# A nanobody on the helices of ribosomal protein uL29

The starting design is a 121-residue nanobody that sits against the helices of bacterial large ribosomal subunit protein uL29.

Target sequence: MKASEARNKTVDELREELLNLRREQFNLRMQQGTGQLAKPAQVKVARRAIARIKTVLNEMAKAGNKA

Starting design: QVQLQESGGGLVQAGGSLRLSCAASGRTSGIHVMGWYRQAPGKERELVATIYRLGLSEYADSVRGRFTIARDNAKNTVYLQMNSLNPEDTAVYYCNANVFNPATGSYEEYWGQGTQVTVSS

Here is the predicted structure of the unmutated complex.
């Protein structure tokens, strides 16, 4: 996701997506020690998605604070 | 239950372009993430691109800059625009969706039947 695309979303929408991503991440971790094989790409995708949303939320918080 | 139907595959010459579509039907309100995977003969299925509900996307390194994934939430459809195709992109392309099931608190994975993409030199 590009920063411009994320900035078209509300803080509430971004926080909701972050919750959904953390739930996905938990689900992937629970599957990891069983016969649910070979999802390293999905784990990496979820991690990167979480980091990107956190960056955007932080940028939005800084923009509000730099008055 | 969610059903996924791919379309848009075919034969194209190297350097050409194709656009794949995947339409979701059924209980689509819980779809969290959709994506494309591909499987070439004799190889394992590999992730190509994913897109989340708000438009956040990720790509495999081998397709970054050439492929673009987009999602139309109103139509429950995801698209894969494939540009600058080369013979190594030849594979069956599968649509994938992960759907949150509130009854179990877990994600359920769904796959389409696949669409063949063949890139000739």
């Amino acid at each position: 996701m590009k920063a411009s695309e994320a900035r078209n979303k509300t803080v509430d929408e971004l926080r909701e997506e972050l919750l959904n991503l953390r739930r996905e991440q938990f689900n992937l971790r629970m599957q990891q020690g069983t016969g649910q094989l070979a999802k390293p790409a999905q784990v990496k995708v979820a991690r990167r998605a979480i980091a990107r949303i956190k960056t955007v939320l932080n940028e939005m918080a800084k923009a509000g604070n730099k008055a | 239950q969610v059903q996924l139907q791919e379309s848009g595959g075919g034969l194209v010459q190297a350097g050409g372009s194709l656009r794949l579509s995947c339409a979701a039907s059924g209980r689509t309100s819980g779809i969290h993430v959709m994506g494309w995977y591909r499987q070439a003969p004799g190889k394992e299925r590999e992730l190509v691109a994913t897109i989340y509900r708000l438009g956040l996307s990720e790509y495999a390194d081998s397709v970054r800059g050439r492929f673009t994934i987009a999602r139309d939430n109103a139509k429950n459809t995801v698209y894969l625009q494939m540009n600058s195709l080369n013979p190594e992109d030849t594979a069956v392309y599968y649509c994938n969706a992960n759907v949150f099931n509130p009854a179990t608190g877990s994600y359920e994975e769904y796959w389409g039947q696949g669409t063949q993409v063949t890139v000739s030199s």

Numbering is sequential along each chain, with no antibody scheme. In the binder's CDR2 loop, Tyr52 covers target Leu21, Val45 and Ala49. His32 in CDR1 hydrogen-bonds to target Glu24, and CDR3 reaches target Arg23 and Lys39.

All structures and binding outcomes here are computed predictions, not assay measurements. Each round modifies the best design so far, and only improvements carry forward.

## Charges and rings in CDR2 and CDR3

Round 1 puts arginine in place of Glu58, which touches target Val45 and forms a salt bridge with target Arg48. With arginine, the binder likely ranks below the starting design. No reliable pose emerges, plausibly because the two arginines repel.

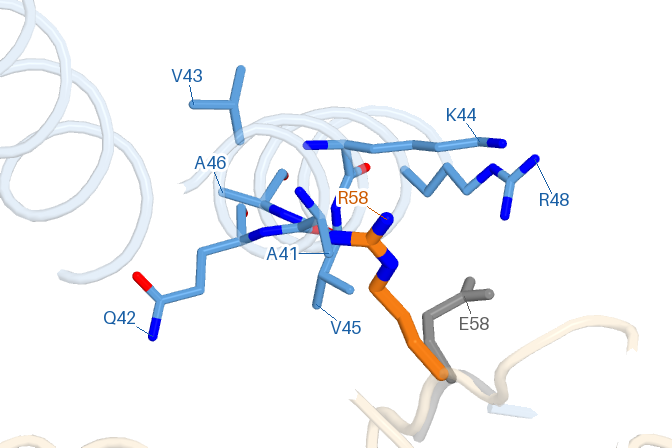
Arginine in place of Glu58, overlaid on the earlier pose near target Val45 and Arg48, with the old side chain gray, the new orange and target residues blue. These views use one predicted model apiece and draw its polar contacts as dashes; the text counts only contacts that most of the models share.

Round 2 puts threonine in place of Tyr107, which lies on target Arg23, Glu24 and Asn27 and hydrogen-bonds to the target's Asn20 backbone. If threonine is introduced, binding is predicted to weaken sharply. The pose becomes uncertain, suggesting that a short side chain cannot cover this surface.

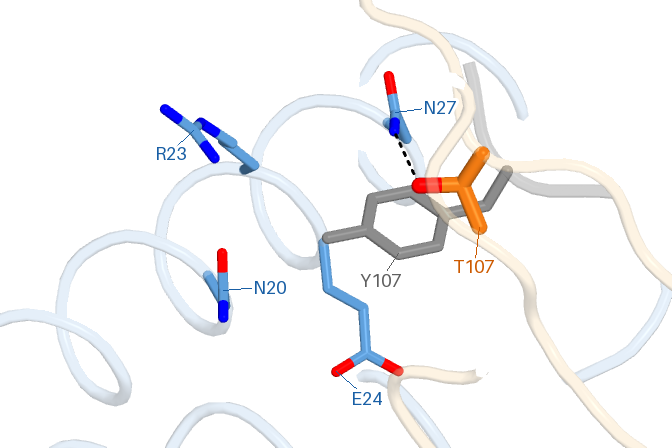
Threonine in place of Tyr107, with target Asn20, Arg23, Glu24 and Asn27.

Round 3 tries aspartate in place of Glu58, the partner of target Val45 and Arg48. Predicted binding strength seems higher than for the starting design. Both contacts persist, and binder Thr50 now meets target Val45. The shorter acid may let CDR2 settle closer, and it carries forward.

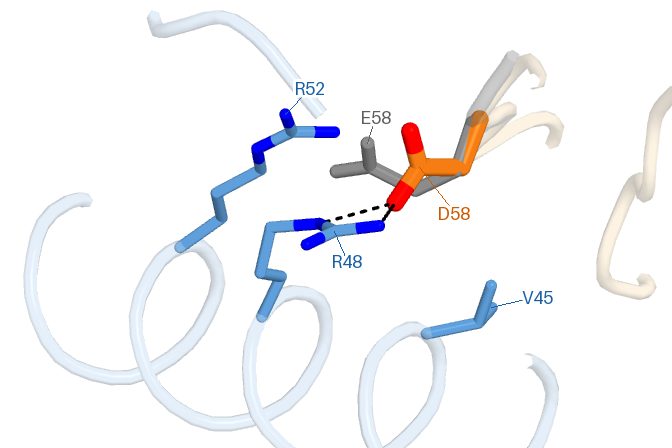
Aspartate in place of Glu58, with target Val45, Arg48 and Arg52.

## Across the three loops

Round 4 combines leucine in place of His32 with glutamine in place of both Asp58 and Glu109. The old residues make polar bonds to target Glu24, Arg48 and Lys39, respectively. With these in place, modelled binding is weaker than for the best design so far. The pose changes: Leu32 meets target Asn20 and Arg23, Gln58 grazes target Gln31, and Gln109 has no stable partner. The lost bonds probably helped orient the binder.

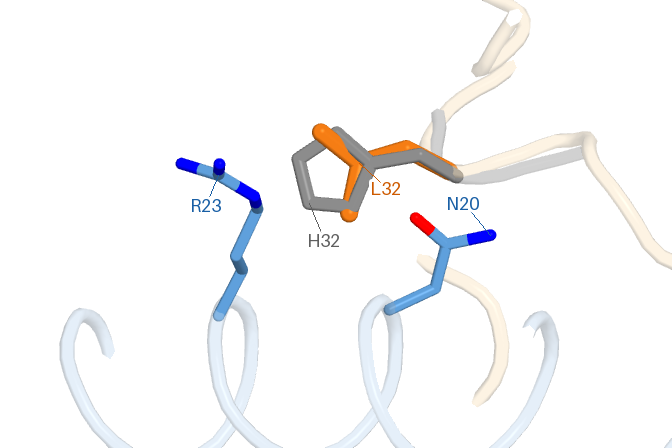
Leucine in place of His32 near target Asn20 and Arg23, with the old binder overlaid on the new pose.

Round 5 puts phenylalanine in place of Gly105, which has no lasting target contact. Predicted recognition of the target is about unchanged, so glycine stays. The ring reaches target Arg23 but apparently adds little.

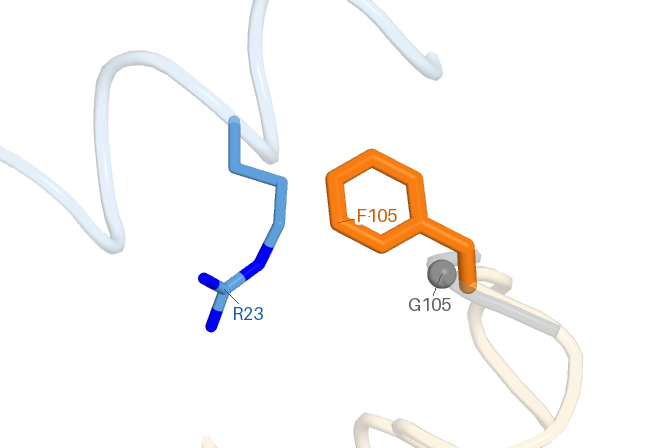
Phenylalanine in place of Gly105, with target Arg23.

Round 6 puts proline in place of Thr50, serine in place of Tyr52 and aspartate in place of Leu56. The originals touch target Val45, the patch around target Leu21, and target Met1, respectively. According to the prediction, this variant binds far worse than the best design so far. It finds no dependable pose, perhaps through lost hydrophobic cover.

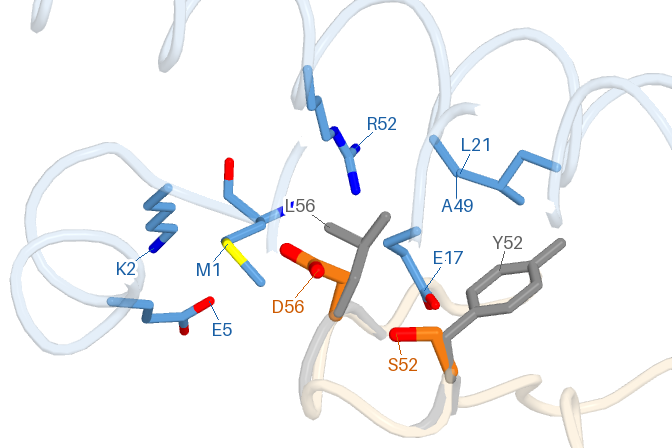
Serine and aspartate in place of Tyr52 and Leu56, overlaid on the earlier pose near target Met1, Leu21 and Ala49.

Round 7 puts lysine in place of Gly55, alanine in place of Asp58 and histidine in place of Phe100. Gly55 grazes target Glu5, Asp58 pairs with target Arg48, and Phe100 rests on target Arg23. The binder likely ranks far below the best design so far. Its placement is unresolved; losing the acid may contribute, but the substitutions cannot be separated.

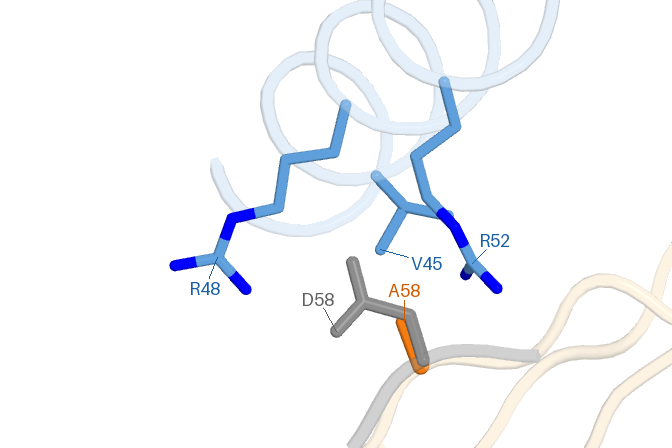
Alanine in place of Asp58, with target Val45, Arg48 and Arg52.

Round 8 puts tyrosine in place of both Val33 and Ser106, and phenylalanine in place of Tyr107. Val33 brushes target Glu24 and Gln42, Ser106 brushes target Asn27, and Tyr107 spans target Asn20 to Asn27. With these introduced, binding is expected to improve, and all three carry forward. Tyr33 presses against target Glu24 and Gln42, Thr50 gains a hydrogen bond to the latter, and Tyr106 stays peripheral. Phe107 keeps the ring contacts without the hydrogen bond. Fuller packing at position 33 is one possible reason.

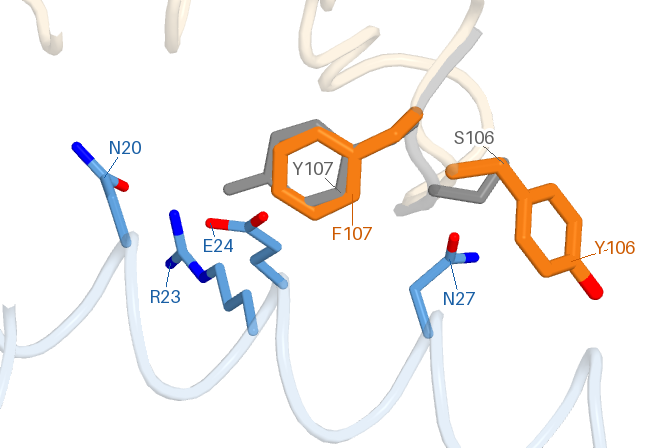
Phenylalanine and tyrosine in place of Tyr107 and Ser106, with target Asn20, Arg23, Glu24 and Asn27.

## Target Lys39 and the CDR2 tip

Round 9 puts aspartate in place of Glu109, which forms a salt bridge with target Lys39. Computed binding strength seems higher than for the best design so far, so aspartate is kept. The bridge survives, and Asp109 and framework Tyr37 now pack against the lysine, perhaps drawn closer by the shorter acid. Binder Leu56 and Ser57 also gain contact with target Arg52.

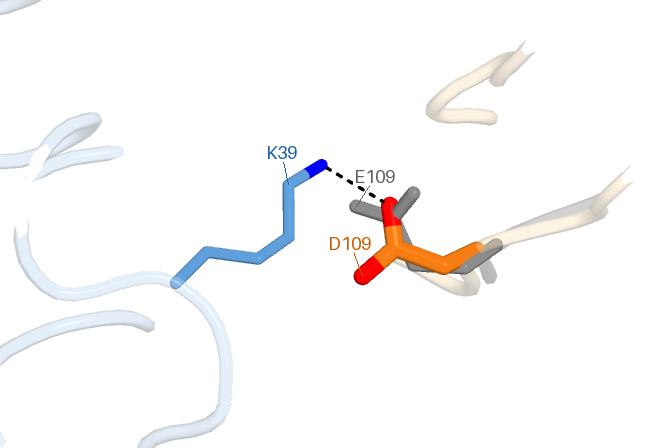
Aspartate in place of Glu109, with target Lys39.

Round 10 puts phenylalanine in place of Tyr33, isoleucine in place of Leu54 and leucine in place of Gly55. Tyr33 now hydrogen-bonds to target Lys39, Leu54 sits among target Lys9, Glu13, Leu14 and Glu17, and Gly55 skims target Met1. With these in place, predicted binding is much weaker. Ile54 meets target Glu17 and Ile53, Leu55 finds no steady partner, and target Lys39 loses packing and hydrogen bonds, including the one from position 33. Either disturbed site could be responsible.

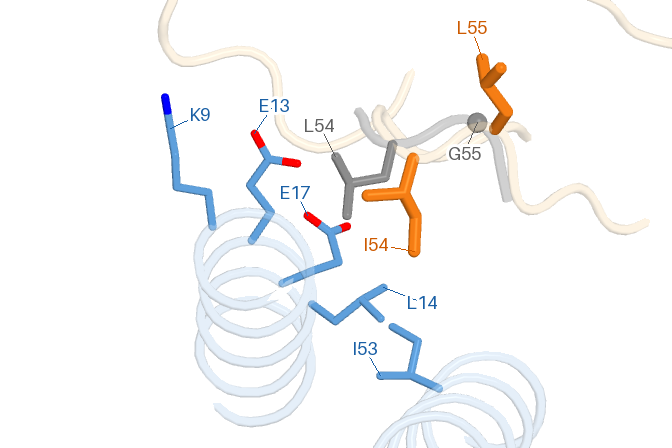
Isoleucine and leucine in place of Leu54 and Gly55, with target Lys9, Leu14, Glu17 and Ile53.

Round 11 puts glutamine in place of Tyr52, isoleucine in place of Leu56 and asparagine in place of Tyr106. The first two positions cover the surface around target Ala49, while Tyr106 grazes target Asn27. Modelled recognition is far poorer. No convincing pose appears, and as in round 6, losing the Tyr52 ring is a suspect.

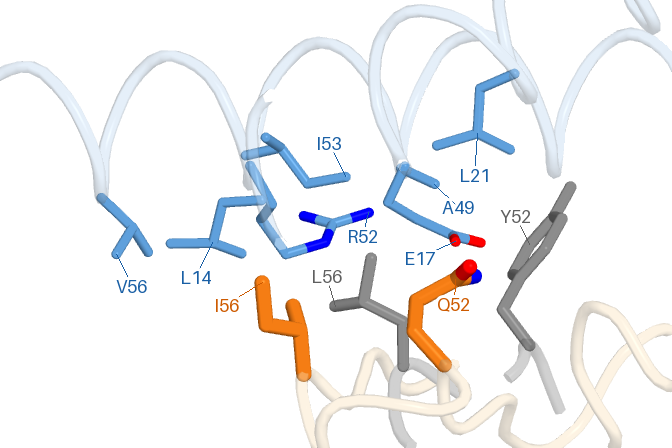
Glutamine and isoleucine in place of Tyr52 and Leu56, overlaid on the earlier pose near target Leu21, Ala49 and Ile53.

Round 12 puts threonine in place of Ser57, whose backbone hydrogen-bonds to target Arg52. According to the prediction, the variant binds far worse than the best design so far. That bond remains, but binder Tyr37 and Asn96 lose target Lys39. The contacts do not explain how one methyl group causes this.

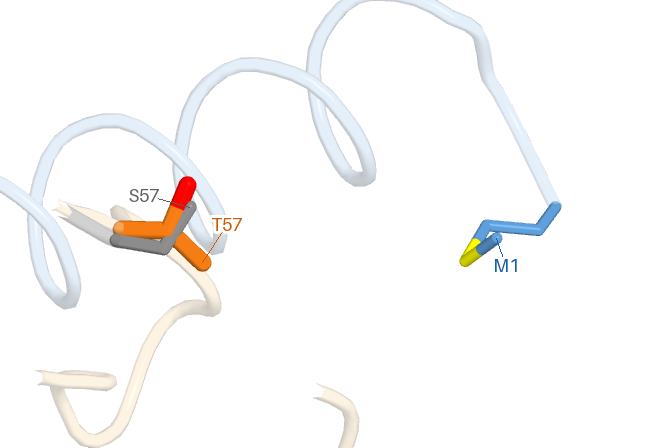
Threonine in place of Ser57, with target Met1.

Round 13 puts leucine in place of Asn96, which hydrogen-bonds to target Lys39, and tyrosine in place of Phe100, which rests on target Arg23. The binder likely ranks above the best design so far, and both carry forward. Tyr100 keeps the arginine contact, while Leu96 packs against the lysine, which loses its hydrogen bonds from positions 33 and 96. Leucine may suit the lysine's hydrocarbon stem, though either substitution could account for the gain.

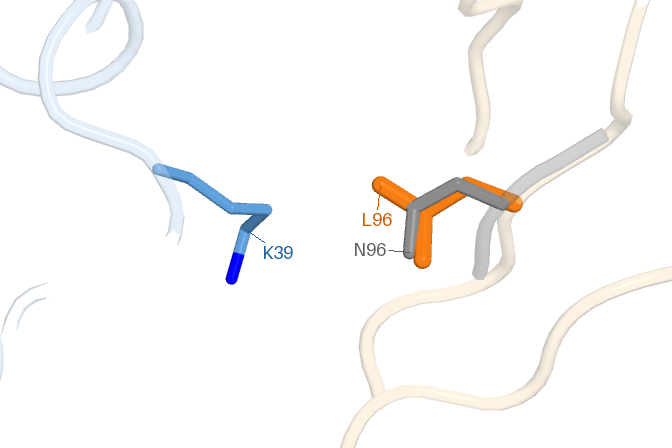
Leucine in place of Asn96, with target Lys39.

## CDR2 against the helices

Round 14 puts tryptophan in place of both Leu56 and Ser57, and tyrosine in place of Phe107. The first two positions contact target Met1 and Arg52, while Phe107 covers target Arg23, Glu24 and Asn27. If these are introduced, binding is expected to weaken greatly. Both tryptophans touch target Met1 and Tyr107 regains its bond to target Asn20, but positions 52 and 56 leave target Ala49 and Leu96 leaves target Lys39. The added bulk may unseat the binder.

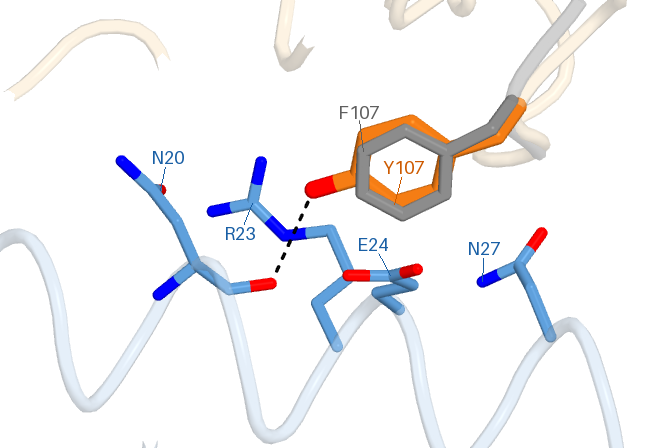
Tyrosine in place of Phe107, with target Asn20, Arg23, Glu24 and Asn27.

Round 15 puts lysine in place of Tyr52, which covers target Leu21, Val45 and Ala49 and hydrogen-bonds to target Glu24 and Gln42. Predicted binding strength seems far lower than for the best design so far. There is no trustworthy pose; a flexible, charged chain presumably fits this largely hydrophobic patch poorly.

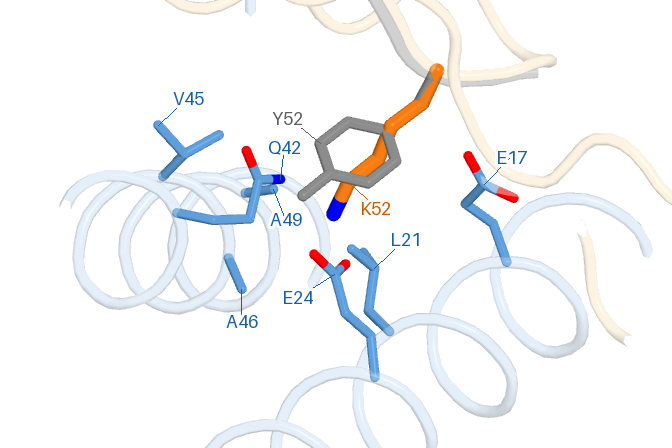
Lysine in place of Tyr52, overlaid on the earlier pose near target Leu21, Glu24, Val45 and Ala49.

Round 16 puts proline in place of Thr50, which touches target Val45 and hydrogen-bonds to target Gln42. With proline in place, computed binding is about the same, so threonine stays. Only the valine contact remains, suggesting that the hydrogen bond is dispensable and that proline was not the main problem in round 6.

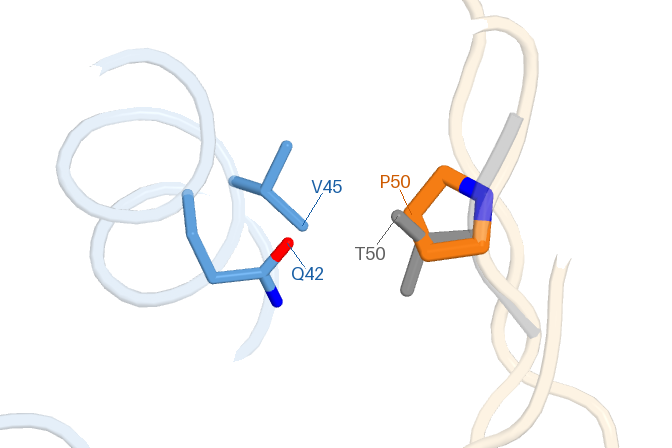
Proline in place of Thr50, with target Gln42 and Val45.

Round 17 puts methionine in place of Leu54, proline in place of Leu56 and phenylalanine in place of Leu96. These leucines sit by target Leu14, Ile53 and Lys39, respectively. Predicted recognition is much poorer. No pose is well defined; proline may distort CDR2, or the other side chains may fit badly.

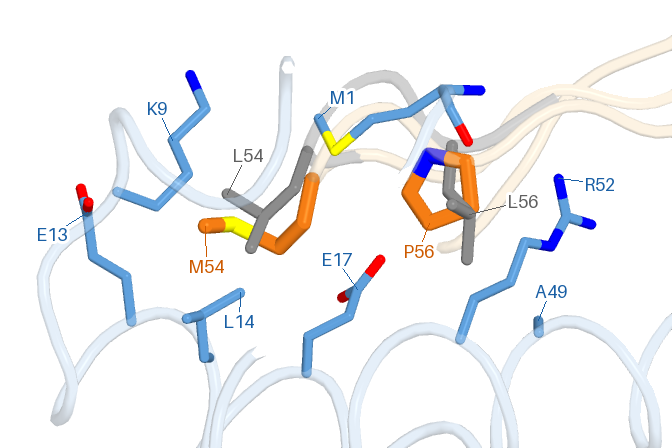
Methionine and proline in place of Leu54 and Leu56, overlaid on the earlier pose near target Met1, Leu14 and Arg52.

## The whole interface

The best design overall comes from round 13 and is predicted to bind far better than the start. It carries Tyr33, Asp58, Leu96, Tyr100, Tyr106, Phe107 and Asp109.

Final design: QVQLQESGGGLVQAGGSLRLSCAASGRTSGIHYMGWYRQAPGKERELVATIYRLGLSDYADSVRGRFTIARDNAKNTVYLQMNSLNPEDTAVYYCLANVYNPATGYFEDYWGQGTQVTVSS

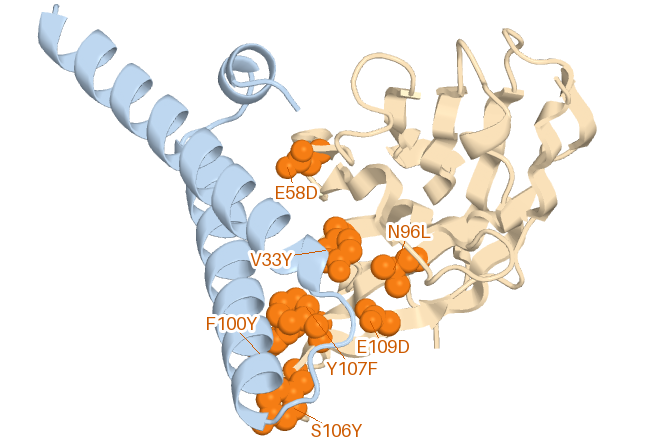
The final complex, with the target pale blue, the binder pale orange and side chains that differ from the start as orange spheres.

The predictions favor Tyr52 on the hydrophobic patch between the target's helices, a ring at position 107 along target Arg23 to Asn27, and short acids at 58 and 109 facing target Arg48 and Lys39. Single substitutions support each of these. Tyrosines at 33 and 100 and leucines at 54, 56 and 96 also appear favorable, though they are tested only in combinations.

The predictions count against positive charge at 58, losing the rings at 52 or 107, and threonine at 57. Less certainly, they also disfavor neutralizing the two acids or crowding the CDR2 tip with large side chains.